# Reading a Redoxin Surface, One Mutation at a Time

The target is a redoxin domain-containing protein from Bdellovibrionota; the binder is a minibinder of 63 residues.

Target sequence: MPRMLVILFLLGAIASCNSAPEITINKESTTPGTHLFAGDKRVELYKGSVAIGDNLNDLLEQKMGQRPIKEITVVNIVPSIDTKVCEAQTHLLGESKKLKSSIAKITISRDLPMAQSRFAREAKLENITYLSDYKTGDFGKSTGLMMKGSELLARGVIVTDAKGIIKYIQIVTNVYHLPDMDRAFNFANKLKK

Starting binder, the first reference: MSEAERAAERARIEAEADRESRAISRKYLGEPLEQGNGQLRMVLHRREQKKLERRFDRLVAAL

Here is the predicted structure of the unmutated complex.
């Protein structure tokens, strides 16, 4: 009898040690080129713009030399793939069981390409295309997605049609929060080619 | 330098840059950014990454 109670107590203690920190899901959006928050700190964004109706493929070609969008695409915007929130956001994109398999996946950050490749390999998220704005930052500045001070990209999610036209955009109001990825996935699944 | 030697040297430079980039991230981004000075740590992280990127670009340009 006493030995059985000790075993049950140890199993309970092990289970309670696995609580993970919860990351707040942001339900709101800021406007590119204005401001957001890092916790309680106001952060200005570089003056620029990107909005529904813009062609993201044209912006990527002009600023990064690539036209990666050939199908309906969900695009993550992240500050750095080496943070826990960016890792969680990228896992949500790459491991979604609700997103139709025909929908492409892109993550854009200012990390070096080698750091993006290391992350993709180690996280087993090689089903995502990674694009880097590290050299110039011109994509982040022209779109109004770059934070002043840190010069990292803000956090958000964009959905495009197969031609790269932006149909959905959310840029979180607090950079430590996740975008509402479920809402973005539902939107992408309903979008007509 | 042969094309093979240039490729091998490029790969070495890239591997070292990745190791340095990871070390910078561990230094500034290891703790949750919500827990104190997160904006400052992002600024310092970016400053160090920028120095690394300039060095990487110079080394590659010399190949």
């Amino acid at each position: 009898m006493p030995r059985m109670l000790v075993i049950l107590f140890l199993l309970g203690a092990i289970a309670s040690c696995n609580s993970a920190p919860e990351i707040t899901i942001n339900k709101e959006s800021t406007t590119p080129g204005t401001h957001l928050f890092a916790g309680d700190k106001r952060v200005e964004l570089y003056k620029g713009s990107v909005a529904i109706g813009d062609n993201l493929n044209d912006l990527l070609e002009q600023k990064m030399g690539q036209r990666p969008i050939k199908e309906i695409t969900v695009v993550n915007i992240v500050p750095s793939i080496d943070t826990k929130v960016c890792e969680a956001q990228t896992h949500l994109l790459g491991e979604s069981k609700k997103l139709k398999s025909s929908i492409a996946k892109i993550t854009i950050s200012r990390d070096l390409p080698m750091a993006q490749s290391r992350f993709a390999r180690e996280a087993k998220l090689e089903n995502i295309t990674y694009l880097s704005d590290y050299k110039t930052g011109d994509f982040g500045k022209s779109t109004g997605l770059m934070m002043k001070g840190s010069e990292l990209l803000a956090r958000g999610v964009i959905v495009t049609d197969a031609k790269g036209i932006i149909k959905y955009i959310q840029i979180v109001t607090n950079v430590y929060h996740l975008p509402d990825m479920d809402r973005a996935f539902n939107f992408a699944n309903k979008l007509k080619k | 330098m042969s094309e093979a030697e240039r490729a091998a040297e490029r790969a070495r430079i890239e591997a070292e840059a990745d190791r340095e980039s990871r070390a910078i991230s561990r230094k500034y981004l290891g703790e949750p950014l919500e827990q104190g000075n997160g904006q400052l740590r992002m600024v310092l992280h970016r400053r160090e990454q920028k120095k690394l990127e300039r060095r990487f670009d110079r080394l590659v340009a010399a190949l």

The binder meets the target with two helices and the loop between them. On helix 1, the binder's Glu14 and Asp18 sit by the target's Met114 and Arg118, Arg22 reaches Glu122, and Ser25 and Leu29 lie over Asp82 and Thr83. In the loop, Leu33 and Glu34 rest against the target's Tyr176. Helix 2 then crosses the stretch from Gly149 to Leu152 with Met42, Val43 and Arg46, and ends near Leu112, Met114 and Tyr134 with Glu53, Phe56 and Asp57.

Every structure here is a model, and every verdict on binding comes from a computed estimate of the interface, not from an experiment. Each mutant is compared with the reference, the best design so far, and replaces it only if predicted to be better.

## 1. V43G

Val43 sits on helix 2 against the target's Gly149 and Ser150. What if its side chain is removed?

Prediction: for V43G, the predicted effect is strongly negative, so the reference stays. Valine covers both target residues, whereas glycine only grazes Ser150. Gln39 picks up a contact with the target's Ala38, but this does not rescue the mutant. The likely reason is the lost nonpolar side chain, which leaves this part of the interface poorly filled.

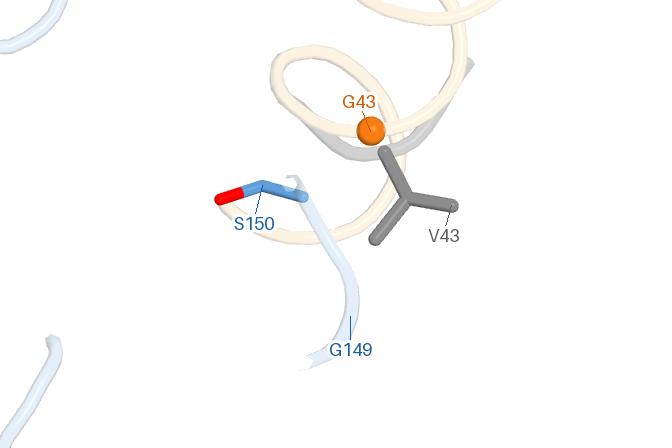
V43G beside the target's Gly149 and Ser150, with the old side chain in gray, the new one in orange and the target's residues in blue. The close-ups each come from a single predicted structure, whose polar contacts are dashed; a bond that most other predictions lack is treated as absent in the text.

## 2. E34L

Glu34, in the binder's loop, lies against the target's Tyr176. Does a nonpolar residue do better there?

Prediction: with E34L the predicted effect is close to neutral, and the reference is kept. Leucine still touches Tyr176. Elsewhere, the binder's Glu31 and Arg46 form salt bridges with the target's Lys84 and Glu151, while Ser25 loses its hydrogen bond to Asp82 and Gln39 loses its backbone hydrogen bond to Tyr176. These gains and losses may roughly cancel.

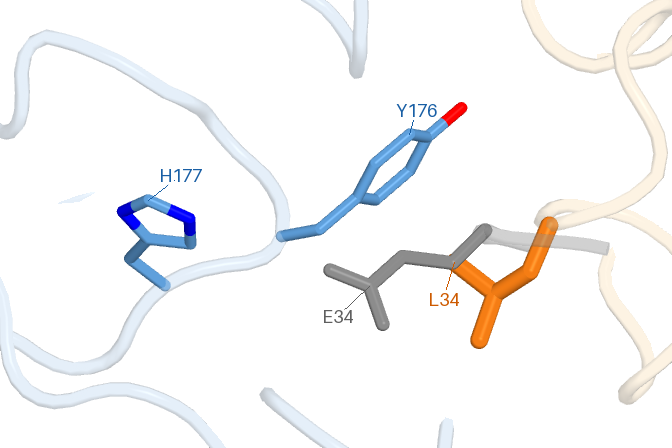
E34L in the binder's loop, near the target's Tyr176 and His177.

## 3. R46M

Arg46 on helix 2 touches the target's Ser150, Glu151 and Leu152, but lies near the like-charged Arg110. Would an uncharged methionine suit the spot better?

Prediction: the predicted effect of R46M is strongly negative; the reference does not change. Methionine keeps all three contacts and adds one with Arg110, so lost contact at this position is not the explanation. Farther off, the hydrogen bonds from Gln39 to Tyr176 and from Asp57 to Tyr134 disappear. One plausible factor is the loss of a positive charge near the target's Glu151, though the contacts do not fully account for so large a drop.

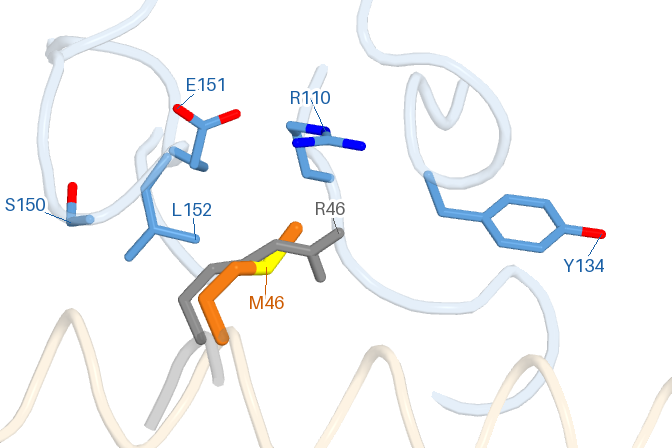
R46M among the target's Arg110, Tyr134, Ser150, Glu151 and Leu152.

## 4. L29R + R46S + D57L

This mutant changes both helices. Can new polar contacts at positions 29 and 46 make up for what is removed, including the hydrogen bond from Asp57 to the target's Tyr134?

Prediction: for L29R + R46S + D57L the predicted effect is negative, and the reference stands. Arg29 gains a side-chain hydrogen bond to the backbone of Asp82 and a salt bridge with the target's Glu87. Ser46 bonds to the backbone of Ser150 but no longer reaches Glu151. Leu57 only brushes Tyr134, and Lys50 loses its salt bridge with Glu151. The new polar contacts apparently do not compensate, but the three mutations cannot be judged separately.

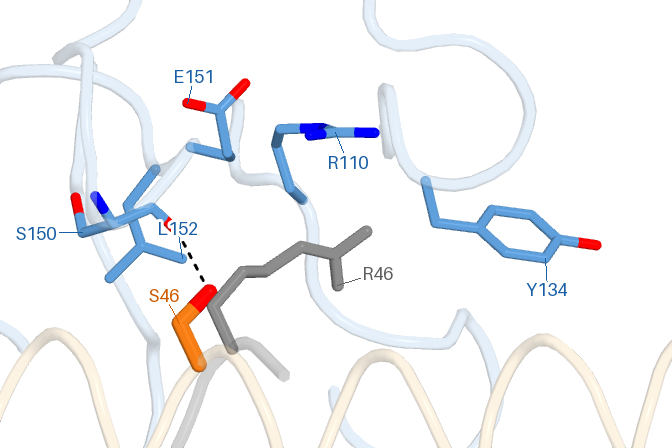
R46S, one of three mutations in this mutant, near the target's Arg110, Tyr134, Ser150, Glu151 and Leu152.

## 5. A17Y + E34A + V43P

Here a small helix 1 residue becomes a large aromatic one, the loop's Glu34 is trimmed, and a proline enters helix 2. Does the binding mode survive?

Prediction: A17Y + E34A + V43P has a strongly negative predicted effect, leaving the reference in place. The model gives no placement of this mutant that can be trusted, so its contacts cannot be read. Proline generally disrupts the middle of a helix, which may contribute, but the mutations were not separated.

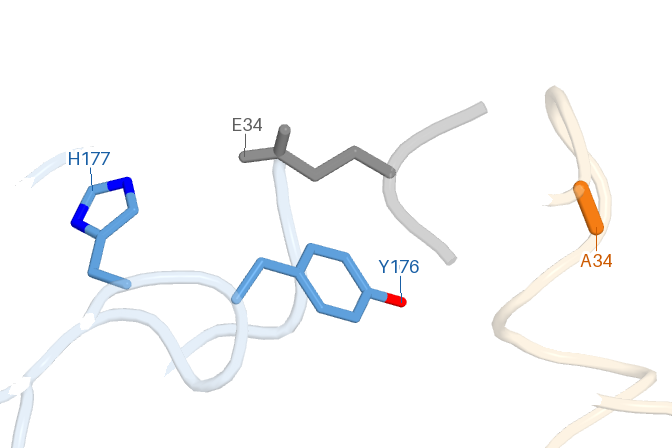
E34A, laid onto the earlier design's pose, near the target's Tyr176 and His177.

## 6. L29S

Leu29 on helix 1 rests on the target's Thr83. Is a small polar side chain enough here?

Prediction: no, the predicted effect of L29S is negative, and the reference remains. Serine loses the contact with Thr83 and only skims Asp82. The neighboring Ser25 also gives up its hydrogen bond to Asp82, while Met42 gains a contact with Val175. The simplest inference is that serine is too short to replace leucine's nonpolar contact.

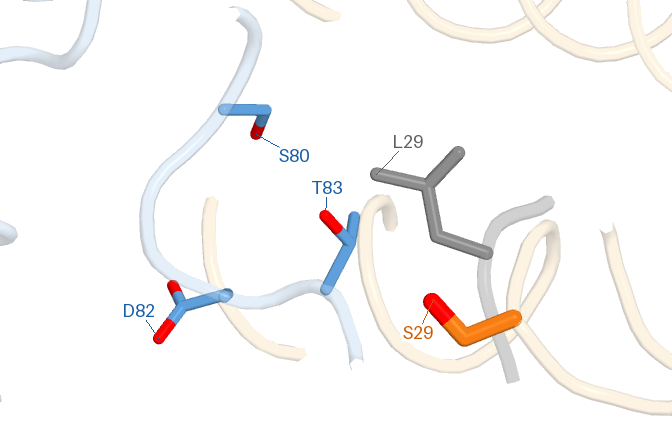
L29S near the target's Ser80, Asp82 and Thr83.

## 7. E14Q + M42A + L52I

Three contact residues change at once: Glu14 by the target's Met114, Met42 by Leu152, and Leu52 by Leu112. How much can the interface absorb?

Prediction: the predicted effect of E14Q + M42A + L52I is strongly negative, and the reference holds. The modelled pose shifts, and all three positions are left with only marginal contacts. Asp18 trades its salt bridge with the target's Arg118 for one with Arg121. Shorter reach at position 42 may be part of the problem, but the trio gives no way to assign blame.

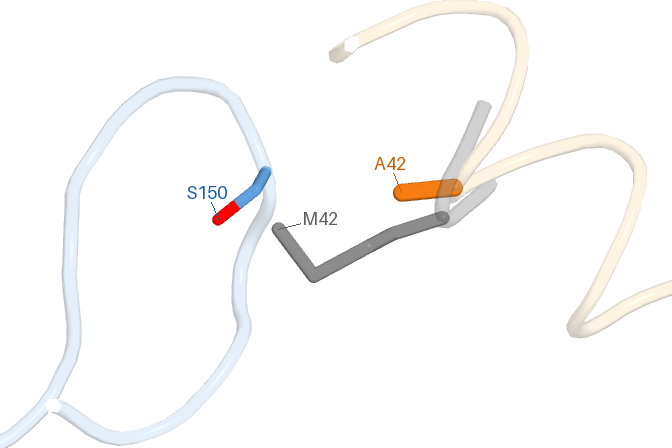
M42A near the target's Ser150, with the old binder laid onto the new pose.

## 8. F56H

Phe56 on helix 2 lies against the target's Met114. Can another ring, histidine, take over?

Prediction: with F56H the predicted effect is negative, so the reference is retained. Histidine still touches Met114, and no other contact changes. Since the contact survives, the difference may lie in its quality: histidine is more polar than phenylalanine and probably suits a nonpolar methionine less well.

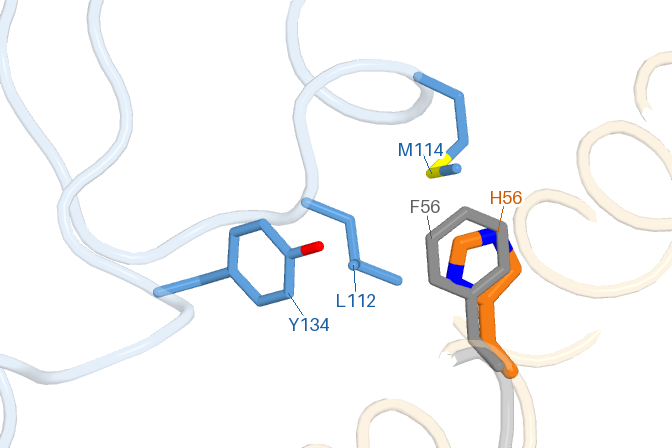
F56H near the target's Leu112, Met114 and Tyr134.

## 9. Q39F

Gln39, at the start of helix 2, meets the target through a backbone hydrogen bond to Tyr176. What could a large aromatic side chain add?

Prediction: the predicted effect of Q39F is positive, and this mutant becomes the new reference. Phe39 keeps the backbone bond and now touches the target's Ala38, Lys41, Val43, Gly149 and Ser150. The salt bridge between Lys50 and Glu151 is lost, evidently at an affordable price. The gain probably comes from the broad nonpolar surface that phenylalanine places where glutamine's side chain had little contact.

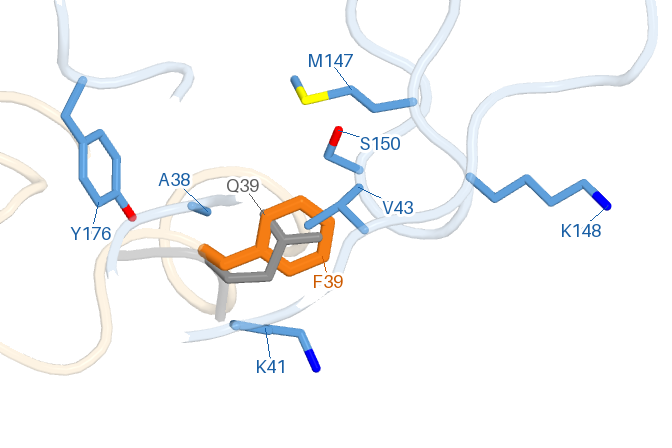
Q39F among the target's Ala38, Lys41, Val43, Met147, Lys148, Ser150 and Tyr176.

## 10. R22L

Arg22 on helix 1 forms a salt bridge with the target's Glu122 but also sits near the like-charged Arg118. Is the charge worth keeping?

Prediction: R22L is predicted to have a nearly neutral effect, so the reference, now carrying Phe39, stays. Leucine keeps the contact with Arg118 and gives up the salt bridge. It also removes the like-charge proximity, and these two changes may balance.

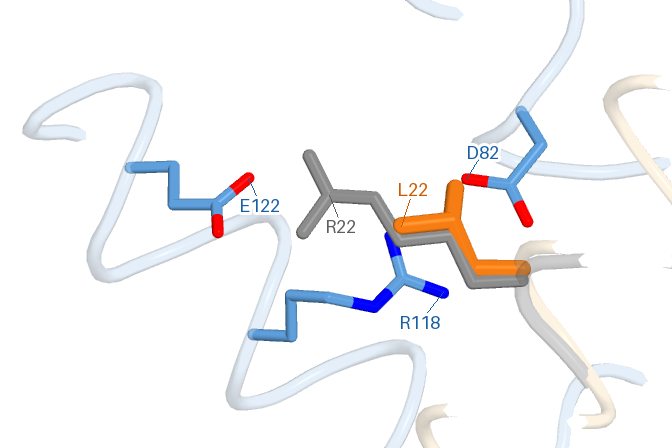
R22L near the target's Asp82, Arg118 and Glu122.

## 11. A17V + R22L + R54E

R22L returns with a slightly larger residue at position 17 and a charge reversal at position 54. Do the companions change the picture?

Prediction: A17V + R22L + R54E comes out roughly neutral in predicted effect, and the reference is unchanged. Val17 makes a fuller contact with the target's Met114 than alanine does, but Leu52 loses Leu112. Position 54 has no steady contact with the target before or after. The small gain and loss may offset each other.

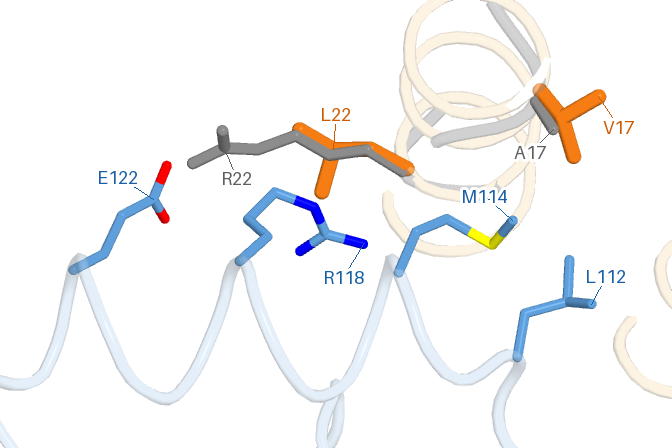
R22L and A17V near the target's Leu112, Met114, Arg118 and Glu122.

## 12. F56Y

Tyrosine keeps phenylalanine's ring and adds a hydroxyl. Does position 56 accept it?

Prediction: yes, though without a gain; the predicted effect of F56Y is about neutral, and the reference stays. Tyr56 holds the same target contacts as Phe56, with Leu112 and Met114. Keeping the aromatic ring probably explains the tolerance.

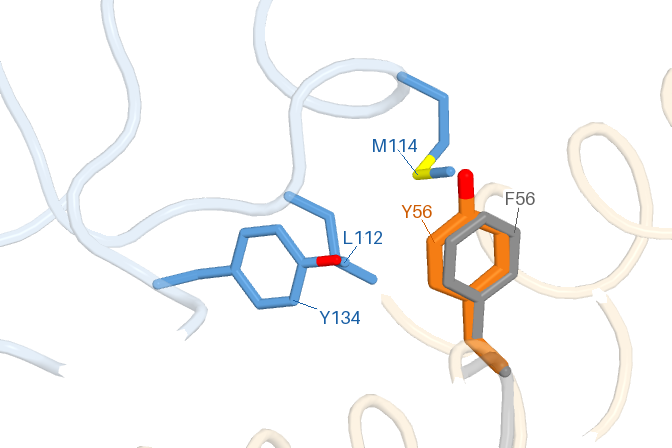
F56Y near the target's Leu112, Met114 and Tyr134.

## 13. L33M + F39E + M42T

This mutant alters the loop and two neighboring positions on helix 2, exchanging Phe39 for a charged residue. Can the region still hold?

Prediction: L33M + F39E + M42T has a strongly negative predicted effect, and the reference is kept. Met33 loses the target's Thr83 and Tyr176, Glu39 retains only a marginal contact with Lys41, and Thr42 barely reaches Ser150 and Leu152. Lys50 regains its salt bridge with Glu151, to no visible benefit. Losing Phe39's nonpolar contacts is a likely contributor, but not an isolated one.

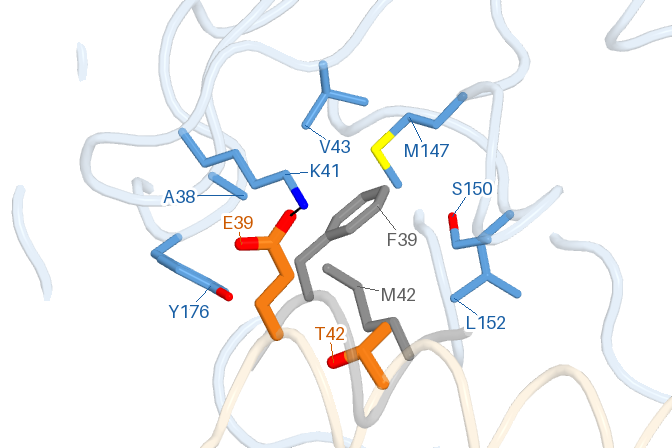
F39E and M42T among the target's Ala38, Lys41, Val43, Met147, Ser150, Leu152 and Tyr176.

## 14. F39T + R46Y + D57Q

Now position 39 receives a small polar residue, Arg46 becomes aromatic, and Asp57 loses its charge. What remains of helix 2's grip?

Prediction: the predicted effect of F39T + R46Y + D57Q is strongly negative; the reference does not move. Thr39 touches only Lys41, Tyr46 loses Leu152, and Gln57 has no steady contact where Asp57 had bonded to the target's Tyr134. Met42, Val43 and Leu52 lose contacts too. The reduced nonpolar contact along the helix probably matters, though no single mutation can be held responsible.

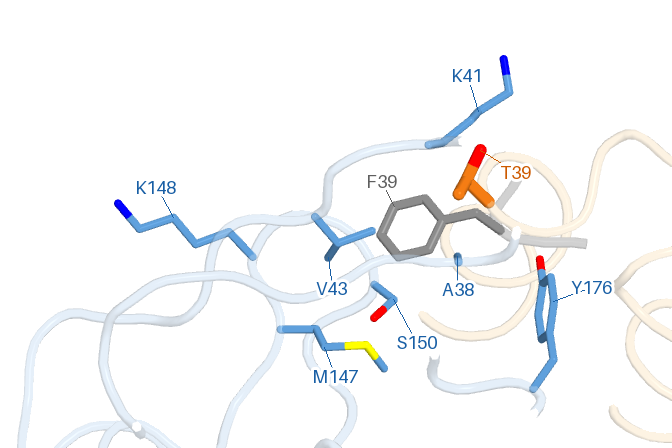
F39T among the target's Ala38, Lys41, Val43, Met147, Lys148, Ser150 and Tyr176.

## 15. E34Y + H45Q + E53I

Two acidic residues are replaced here, along with His45, which only skims the target's Ser80. Does the interface need those acids?

Prediction: apparently not in this combination, since E34Y + H45Q + E53I is roughly neutral in predicted effect. The reference stays. Tyr34 still meets Tyr176, and Ile53 still meets Leu112 and Tyr134. Arg46 gains a side-chain hydrogen bond to the backbone of Arg110, and Lys50 a salt bridge with Glu151, while Asp57 loses its hydrogen bond to Tyr134. Preserved contacts at 34 and 53 may explain the tolerance.

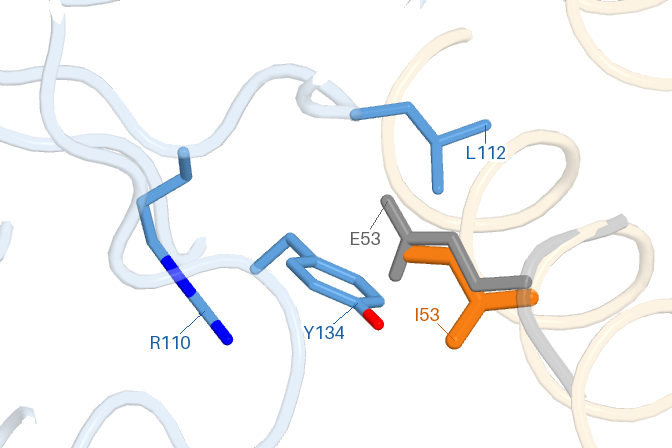
E53I near the target's Arg110, Leu112 and Tyr134.

## 16. E14Y + L29N + F56Y

F56Y reappears, this time with two changes on helix 1. Do they combine well?

Prediction: for E14Y + L29N + F56Y the predicted effect is strongly negative, and the reference survives. Tyr14 still touches Met114, and Asn29 keeps Thr83 while bonding to the backbone of Asp82. Yet Tyr56 has no steady contact, and Asp57 loses its bond to Tyr134. Because F56Y alone is about neutral, the drop probably depends on the other mutations or on the combination.

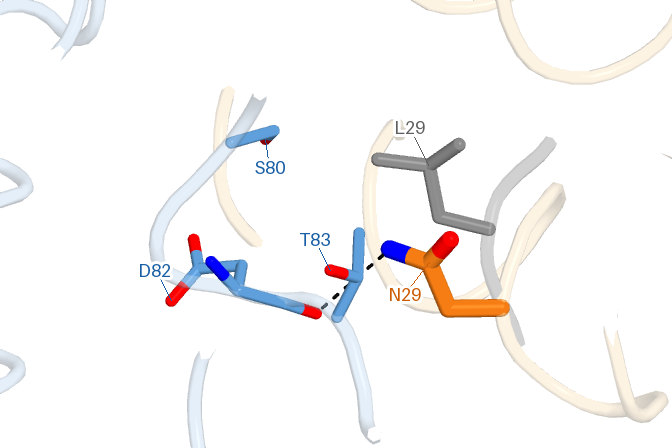
L29N near the target's Ser80, Asp82 and Thr83.

## 17. N37D

Asn37 lies in the loop, without a steady contact with the target. Does adding a negative charge matter?

Prediction: hardly at all; N37D has a near-neutral predicted effect, and the reference is retained. Asp37 makes no steady contact either. Distance from the target is the likely reason.

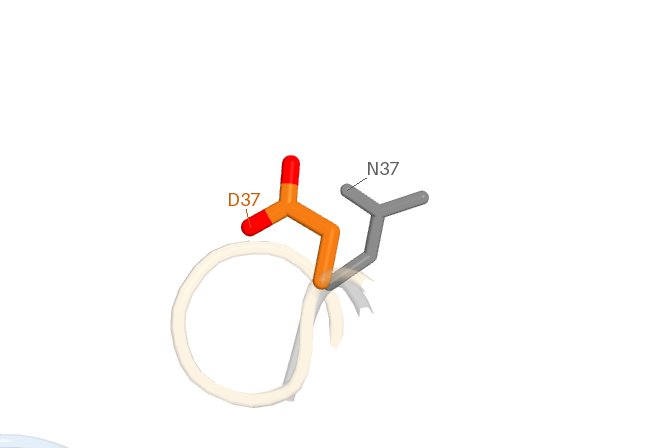
N37D in the binder's loop, with no target residue close enough to be drawn.

## 18. A17V + K51P + F56Y

Two familiar changes, A17V and F56Y, join a proline at position 51 of helix 2, which does not contact the target. Is the set more than its parts?

Prediction: A17V + K51P + F56Y has a positive predicted effect and becomes the reference. Tyr56 now touches the target's Tyr134 as well as Leu112 and Met114, and Met42 adds Met147, while Leu52 loses Leu112. Val17 makes only slight contact. The extra contact at Tyr56 may help, but F56Y alone is about neutral, and the contacts do not show what K51P contributes.

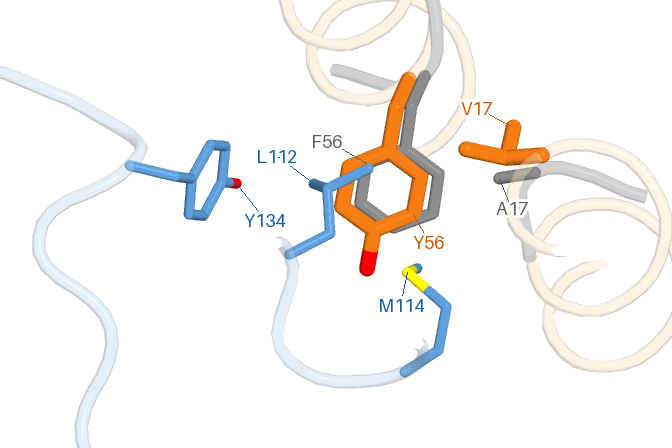
F56Y and A17V near the target's Leu112, Met114 and Tyr134.

## The final design

The last reference is the best design overall: the start plus Q39F, A17V, K51P and F56Y. Its predicted improvement over the start is large, and its modelled interface is confident. Whether it binds in reality is unknown.

Final binder sequence: MSEAERAAERARIEAEVDRESRAISRKYLGEPLEQGNGFLRMVLHRREQKPLERRYDRLVAAL

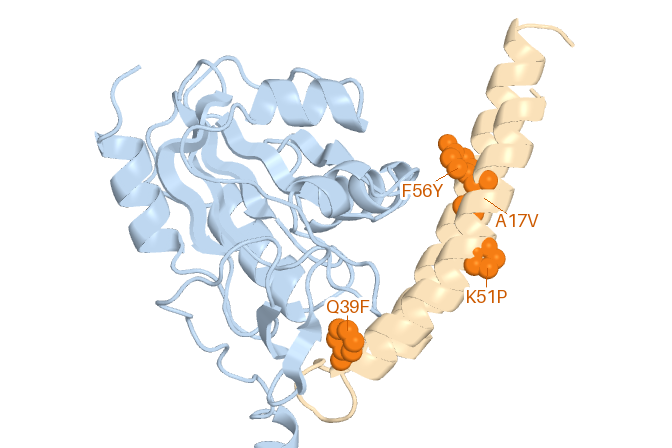
The whole final complex, with the target in pale blue, the binder in pale orange and the side chains that differ from the start as orange spheres.

## What this target wants from a binder

The predictions favor a binder that fills the groundwork of helix 2 with nonpolar side chains. Position 39 is the clearest case: a large aromatic residue reaches the target's Ala38, Lys41 and Val43, and both mutants that replaced it with a polar or charged residue fared far worse, though alongside other changes. Position 43 favors valine over glycine; proline there is also suspect, but was tested only in company.

Position 56 favors a phenylalanine or tyrosine ring against Leu112 and Met114, with histidine predicted to be worse. Position 29 favors leucine over serine by Thr83, and the mutants carrying arginine or asparagine there also did worse, with other mutations present. Met42 looks worth keeping, on evidence that is never isolated.

Charge matters more selectively. Arginine at 46 is favored near Glu151: methionine alone was far worse, and serine and tyrosine appeared only in losing combinations. Asp18 pairs with Arg118 in the final model, but was never mutated. By contrast, Arg22 can become leucine at little predicted cost, Glu34 accepts leucine, and position 37 tolerates a new charge away from the contact surface.

What to avoid, then, is trimming or adding polarity at the nonpolar contacts, and assuming that a new hydrogen bond or salt bridge will pay for a lost one.